Mutational analysis of a minibinder against a tail fiber assembly protein

The starting design was a 70-residue minibinder directed against a tail fiber assembly protein.

Target sequence: MGTLRHYKNFVNYTPERTKENADLLDHGVGFSKDENGNDWYELRKTFREDTWKLVYAKDGSVIQCEQDVQELAVQGSAGVIELEEIPAEYSRYNMVQWWWDGEKLTWYPRYFEHKKAQLISIASKKIEQYLDFIDLGEDGFEDLLHAWRSYRLAVYKVDLSVLPFYDWPEQPET

Starting binder sequence: MRFRLDADDDDDDNVGLKILREIAGPHFDEFIEELKEKGYEDELPDDVVIELLQRARKKYVETERKFLGR

This is the structural model for those sequences.
């Protein structure tokens, strides 16, 4: 994957007022510069048209990845990378599953781990609820309790060593 | 990216909310109220986050173009 340029650690700042930026400043438009003092509005003039521009958050999450620099909103706490190509699987519709890992744009392990943790939490709440009902003498919840315990165990056993992962166990019906 | 209405936007794990605040600028509260009116109270589904950030970016870019004279 060909990285052409990488601009790190953008921060917001207020530039010196000029004729060119006066209207932006007067209307509260944010300005940003990277760690080397490169202003975003000046930098975006220099990118090739046929490359991808990846904007990533401090944790590596994809903020945007576009070819047209005029579609980018680069504000503080971001990095910007110019890439000759991106993985074919990437799109605007799955960008939350991707990150910049320090070397490449790839599947984001924390997205999948967070989803796994969320499903386990949902199951644990169901299990706790049904145990409370059974403890209070309510009938009809033992099969649901068993189903949700089986579901939670199945989710716990999911192996995320190979990404992407989409074969999540089916949740019990209530 | 994680987007939680029920957590602080300075939480390192709440990346989506942080990005919305940075991109939406003065419109941030408007987007938050829209989400609450639609009944969201905690973590947003992925498709909602994607659509929300696309709208915020579009509004930001439109503001830029207006004041750059383009």
């Amino acid at each position: 994957m060909g990285t052409l340029r990488h601009y790190k650690n953008f921060v917001n700042y207020t530039p010196e007022r000029t004729k060119e930026n006066a209207d932006l400043l007067d209307h509260g438009v944010g300005f940003s510069k990277d760690e080397n003092g490169n202003d975003w509005y000046e930098l975006r003039k220099t990118f090739r048209e046929d490359t991808w521009k990846l904007v990533y958050a401090k944790d590596g999450s994809v903020i945007q990845c576009e070819q047209d620099v005029q579609e980018l909103a680069v504000q503080g706490s971001a990095g910007v990378i110019e890439l000759e190509e991106i993985p074919a699987e990437y799109s605007r519709y799955n960008m939350v599953q991707w990150w910049w890992d320090g070397e490449k744009l790839t599947w984001y392990p924390r997205y999948f781990e967070h989803k796994k943790a969320q499903l386990i939490s949902i199951a644990s709440k169901k299990i706790e609820q049904y145990l409370d009902f059974i403890d209070l003498g309510e009938d009809g919840f033992e099969d649901l309790l068993h189903a949700w315990r089986s579901y939670r165990l199945a989710v716990y056993k999911v192996d995320l060593s190979v990404l992407p992962f989409y074969d999540w166990p089916e949740q019990p019906e209530t | 990216m994680r987007f939680r209405l029920d957590a602080d936007d300075d939480d390192d794990d709440n990346v989506g909310l942080k990005i919305l605040r940075e991109i939406a600028g003065p419109h941030f509260d408007e987007f938050i109220e829209e989400l609450k009116e639609k009944g969201y109270e905690d973590e947003l589904p992925d498709d909602v986050v994607i659509e929300l950030l696309q709208r915020a970016r579009k509004k930001y870019v439109e503001t830029e173009r207006k004041f750059l004279g383009r």

The binder rested mainly on its third helix. At one end, binder D46 and I50 lay against a largely hydrophobic target patch of Y93, V96 and Y111. Further along, binder R57 met the target strand carrying I63 and Q64, binder Y60 and E64 hydrogen-bonded to target Y41, and binder F67 lay against target D23, L24 and H27. From the first helix, V15, I19 and I23 touched target D59, I63 and A73, respectively.

All structures and outcomes were computed, so statements about binding describe the predicted quality of an interface and are untested by experiment. Each mutant was made from the current lead, initially the starting design, and compared with it. Mutations always refer to the binder.

1. I50E/F67Q caused a large predicted loss, and no reliable pose emerged. Binder I50 had packed against target Y93 and V96, and binder F67 against target D23, L24 and H27. Placing polar side chains at both ends of the third helix probably removed hydrophobic anchoring, although the two effects could not be separated.

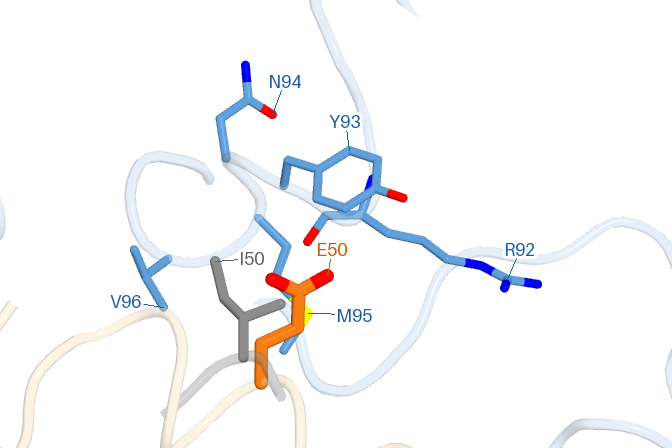
I50E laid onto the earlier design's pose near target Y93, M95 and V96, with the old side chain gray, the new one orange and target residues blue. Throughout, dashed lines are the polar contacts of just the one model drawn; the text counts only contacts that most of the models share.

2. V15R left predicted binding about the same. In the first helix, valine had touched target D59, whereas arginine lay against target Y108 and formed no salt bridge with the aspartate. The mutation was not kept.

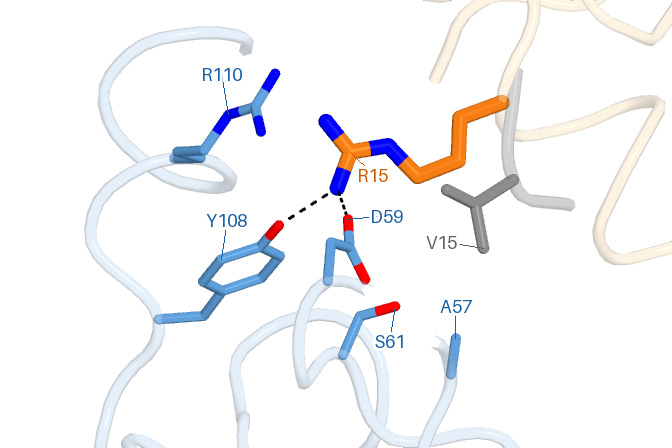
V15R with target D59, Y108 and R110.

3. R57W was a poorer predicted binder. Arginine had hydrogen-bonded to the backbone of target I63 and packed against Q64. Tryptophan contacted target I63, Q64 and A73 and hydrogen-bonded to Q64 and the E71 backbone. Broader contact thus brought no benefit, perhaps because a flexible, positive side chain better suited a surface bearing target E66 and E71.

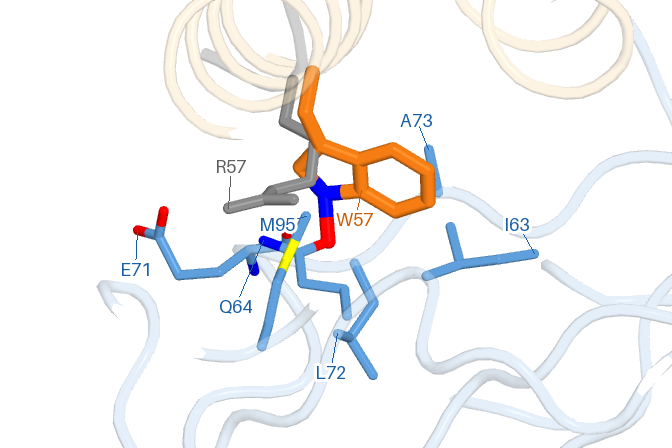
R57W with target I63, Q64, E71 and A73.

4. T63L gave a predicted gain and became the current lead. Threonine, in the third helix, had only grazed target V29, but leucine packed against it. Binder Y60 also gained contact with V29, and binder E22 with target Q75. The longer nonpolar side chain plausibly completed a small hydrophobic cluster.

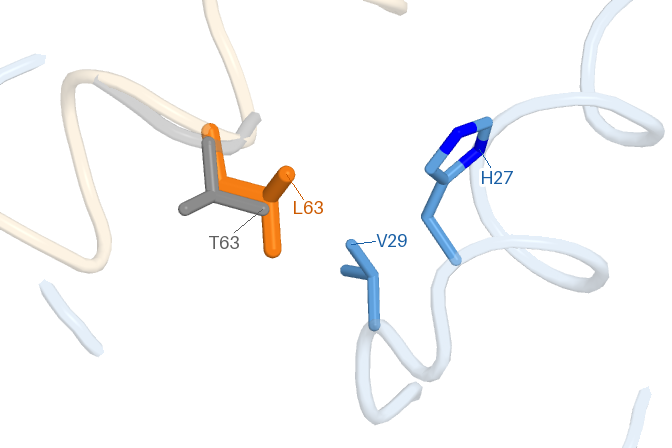
T63L with target H27 and V29.

5. With L53I/L68Q, predicted binding was weaker. Binder residue 53 touched target M95 as either leucine or isoleucine. In the terminal loop, however, L68 had packed against target L24 and Y41, while glutamine merely brushed R44. The pose shifted, and binder R2 and E43 lost contacts with target H114. Loss of the nonpolar contact at 68 was a plausible cause, but was not tested alone.

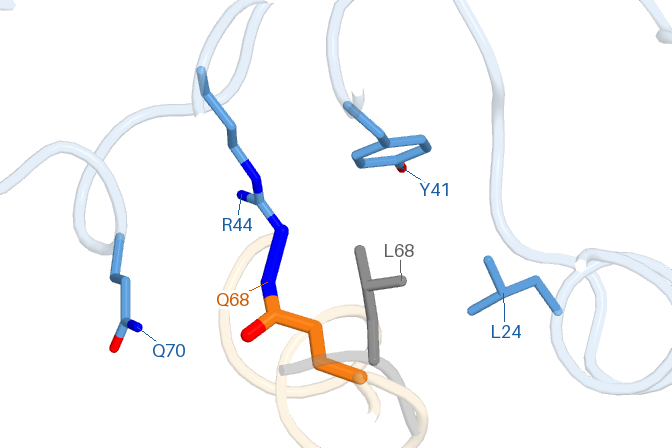
L68Q with target L24, Y41 and R44.

6. E43Y produced a predicted loss. The glutamate, in a loop before the third helix, had packed against and hydrogen-bonded to target H114. Tyrosine lay against target Q118 instead, suggesting that the bulky ring was a poor substitute for a carboxylate beside the histidine.

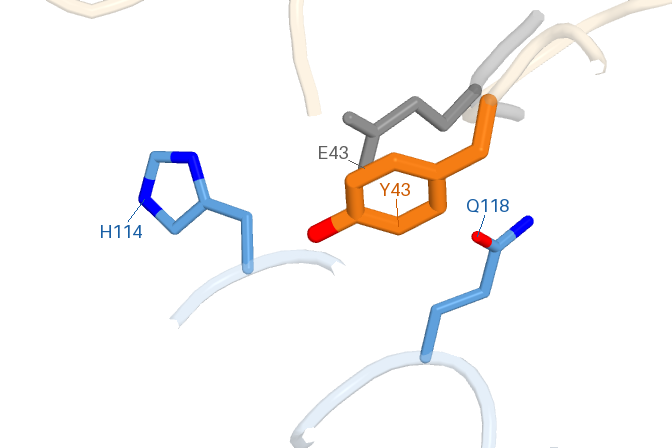
E43Y with target H114 and Q118.

7. R2Y/Y60R made little difference to predicted binding and was set aside. Binder residue 2 still packed against target H114. Like the tyrosine it replaced, R60 touched target A73 and hydrogen-bonded to the G30 backbone; it lost contact with V29 but bonded to Y41. A long side chain able to donate hydrogen bonds apparently could stand in for the ring.

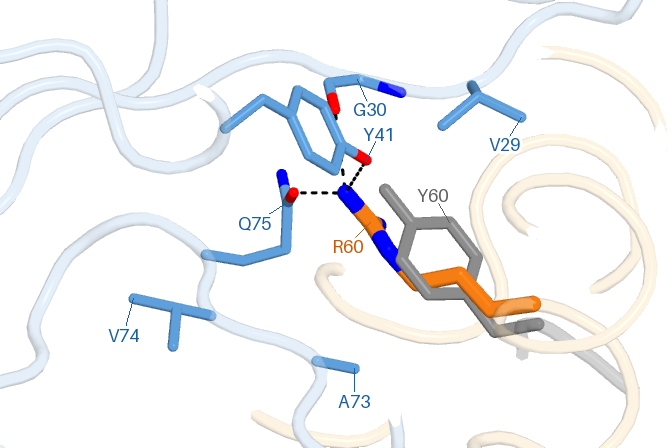
Y60R with target V29, G30, Y41, A73 and Q75.

8. D46A/E64R was a much poorer predicted binder, with no dependable pose. Binder D46 had packed against target V96 and Y111 and hydrogen-bonded to the latter, while binder E64 had bonded to target Y41 and formed a salt bridge with R44. Alanine could not supply the side-chain hydrogen bond, and arginine would bring like charges together; either might have been responsible.

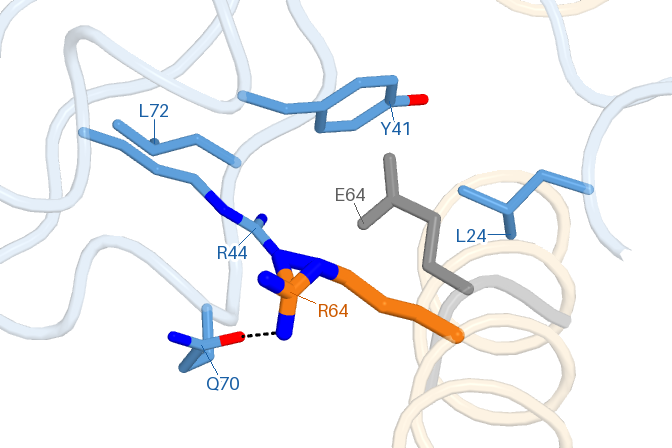
E64R with target L24, Y41 and R44.

9. Predicted binding was stronger for Q54H/F67Y, which became the current lead. At binder position 54, both glutamine and histidine made only marginal contact with target R92. Y67 preserved the packing of phenylalanine against target D23, L24 and H27 and added a hydrogen bond to H27. The hydroxyl offered the simpler explanation, though neither mutation was made singly.

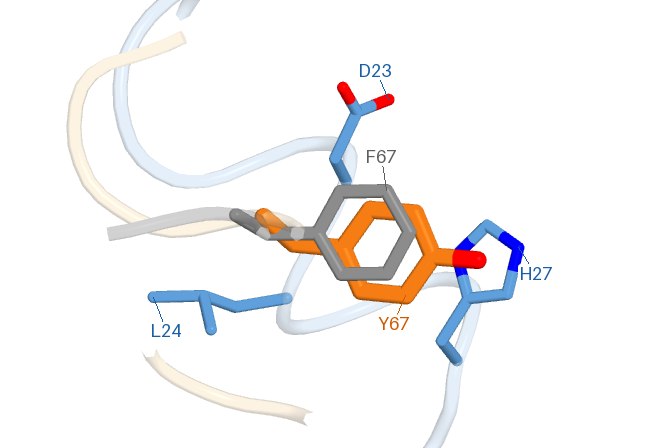
F67Y with target D23, L24 and H27.

10. L44V led to a predicted loss. Neither side chain at this loop position touched the target steadily, yet binder R2 and E43 both lost their hold on target H114. The shorter, branched valine may have altered how the loop presented its neighbor.

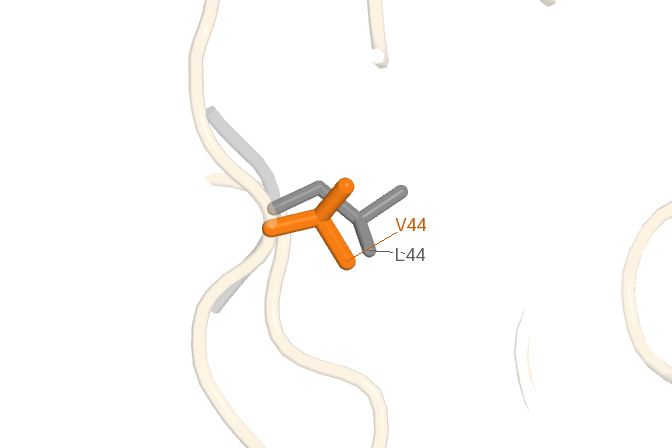
L44V, with no target residue close enough to be drawn.

11. For P26S/E43Q, predicted binding was far weaker, and the binder could not be placed with confidence. Binder P26 had lain at the fringe of target H27 and G28, and binder E43 had hydrogen-bonded to target H114 and Q118. Removing the proline could have loosened its loop, and the amide may have replaced the carboxylate poorly, but their shares remained unknown.

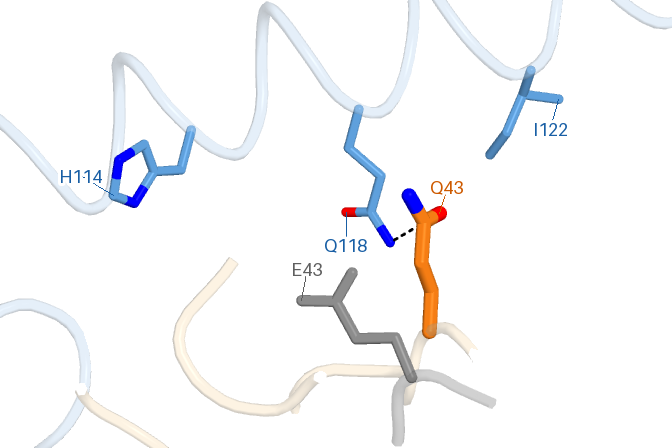
E43Q with target H114, Q118 and I122.

12. K58E had no appreciable effect on predicted binding and was not retained. Although it lay in the third helix, this binder position made no lasting target contact with either charge, which probably explained its tolerance.

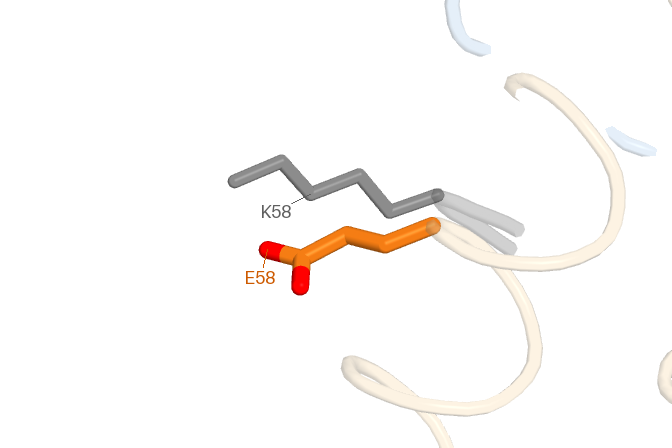
Binder K58E, with no target residue near enough to be drawn.

13. A large predicted loss followed E64Y/Y67L. Binder Y64 packed against target L24 and Y41 but lacked the glutamate's hydrogen bond to Y41 and salt bridge with R44. Binder L67 still touched target D23, L24 and H27, without the hydrogen bond to H27. Packing alone seemed insufficient here, although added bulk at 64 or loss of the ring at 67 could also have mattered.

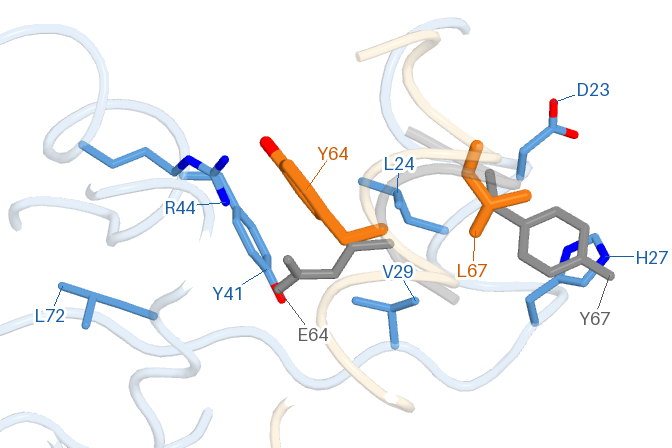
E64Y and Y67L with target D23, L24, H27, Y41 and R44.

14. L63A/E64Q was a comparable predicted binder and did not displace the current lead. Binder residues 63 and 60 both lost contact with target V29, while binder Q64 kept the hydrogen bond to target Y41 but not the salt bridge with R44. Neither the V29 packing nor the salt bridge therefore appeared essential in this background, despite the earlier gain from leucine.

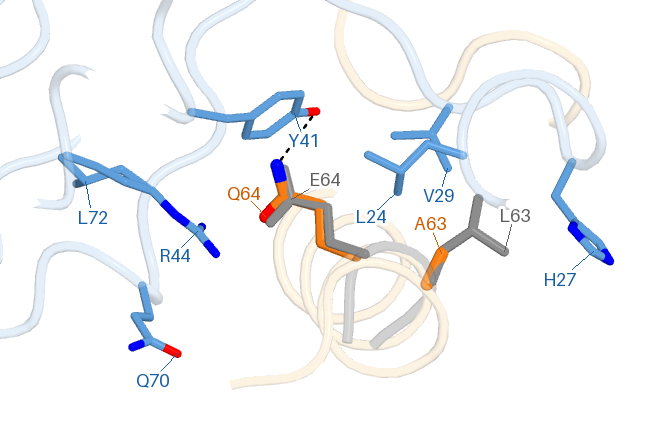
E64Q and L63A with target V29, Y41 and R44.

15. Predicted binding was essentially unchanged by V15L, which was not carried forward. Leucine lay against target D59 as valine had. Together with V15R, this suggested a permissive position.

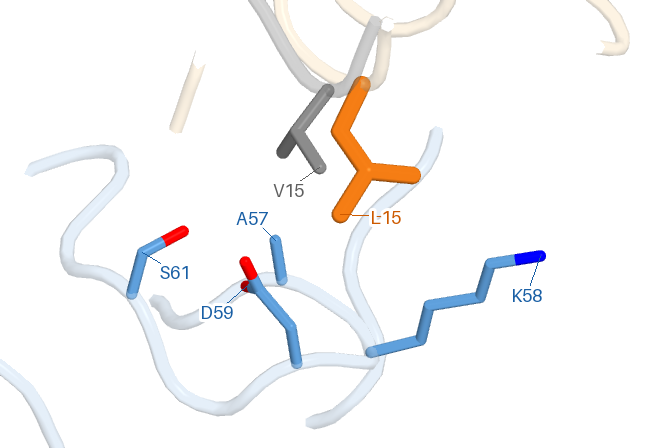
V15L with target A57, K58, D59 and S61.

16. E22D was a better predicted binder and became the current lead. Both side chains, in the first helix, packed against target Q75 and G76. The shorter aspartate may have fitted this loop more closely, but the contacts did not explain the gain.

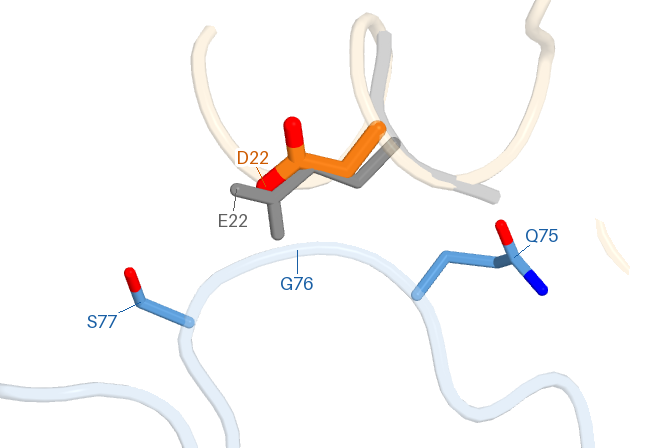
E22D with target Q75, G76 and S77.

17. K18Q yielded neither a predicted gain nor a loss, and was not adopted. This first-helix position had no steady target contact before or after. Binder R2 and E43 lost their hydrogen bonds to target H114, and E43 packed against target Q118 and I122, so those particular bonds appeared replaceable.

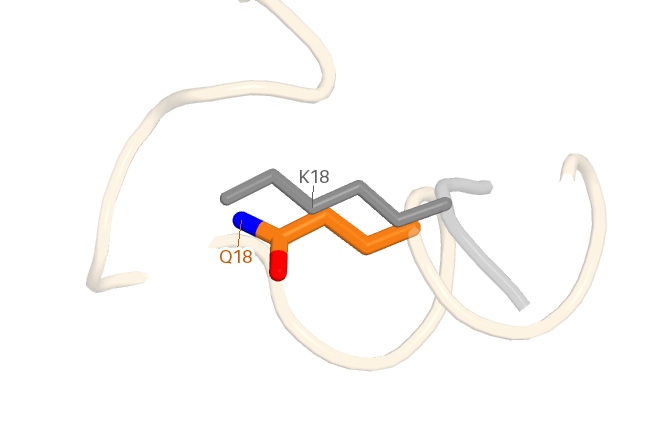
K18Q, with no target residue close enough to be drawn.

18. With K18Q/I19V, predicted binding was weaker. Binder Q18 now hydrogen-bonded to target K58, and binder V19 still touched target I63. Because K18Q alone had been neutral, the loss pointed to I19V, whose smaller side chain presumably covered I63 less well.

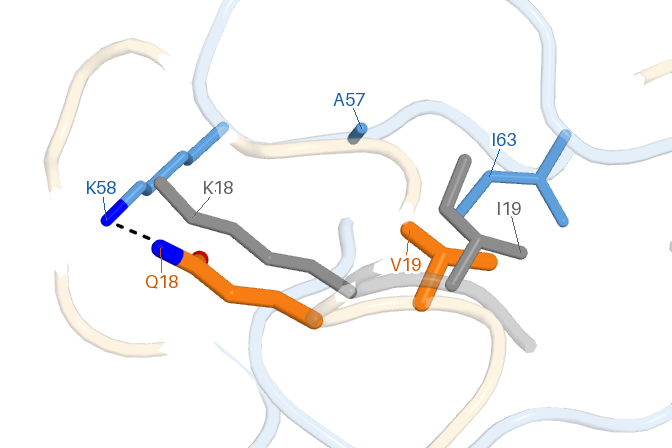
I19V and K18Q with target A57, K58 and I63.

The best design was the mutant from trial 16, carrying E22D/Q54H/T63L/F67Y. It was a much better predicted binder than the starting design, and its interface was modelled with confidence. In this model, binder H54 hydrogen-bonded to target R92, and binder E51 and R57 formed salt bridges with target R92 and E66, respectively.

Final binder sequence: MRFRLDADDDDDDNVGLKILRDIAGPHFDEFIEELKEKGYEDELPDDVVIELLHRARKKYVELERKYLGR

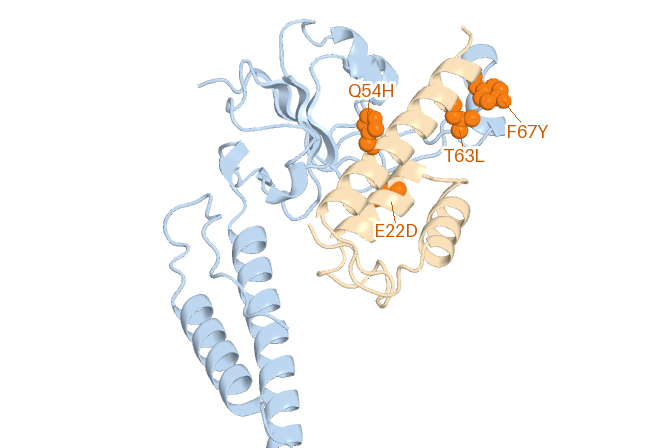
The final complex, with the target pale blue, the binder pale orange and side chains that differ from the start as orange spheres.

Overall, the predictions favored a long helix combining nonpolar anchors with polar partners. The clearest single-position preferences were isoleucine at binder 19 against target I63, aspartate at 22 beside target Q75 and G76, glutamate at 43 near target H114, leucine at 44 in the same loop, arginine at 57, and leucine over threonine at 63 against target V29. Paired mutations supported, less certainly, aspartate at binder 46 for target Y111, hydrophobic residues at 50 and 68 for target V96 and L24, glutamate or glutamine at 64 for target Y41, and tyrosine at 67 for target H27. Binder positions 15, 18 and 58 tolerated the changes tried. The predictions argued against making the hydrophobic anchors polar, trimming residues 19 or 44, placing positive charge opposite target R44, and substituting bulky aromatics for the charged residues at binder 43, 57 and possibly 64.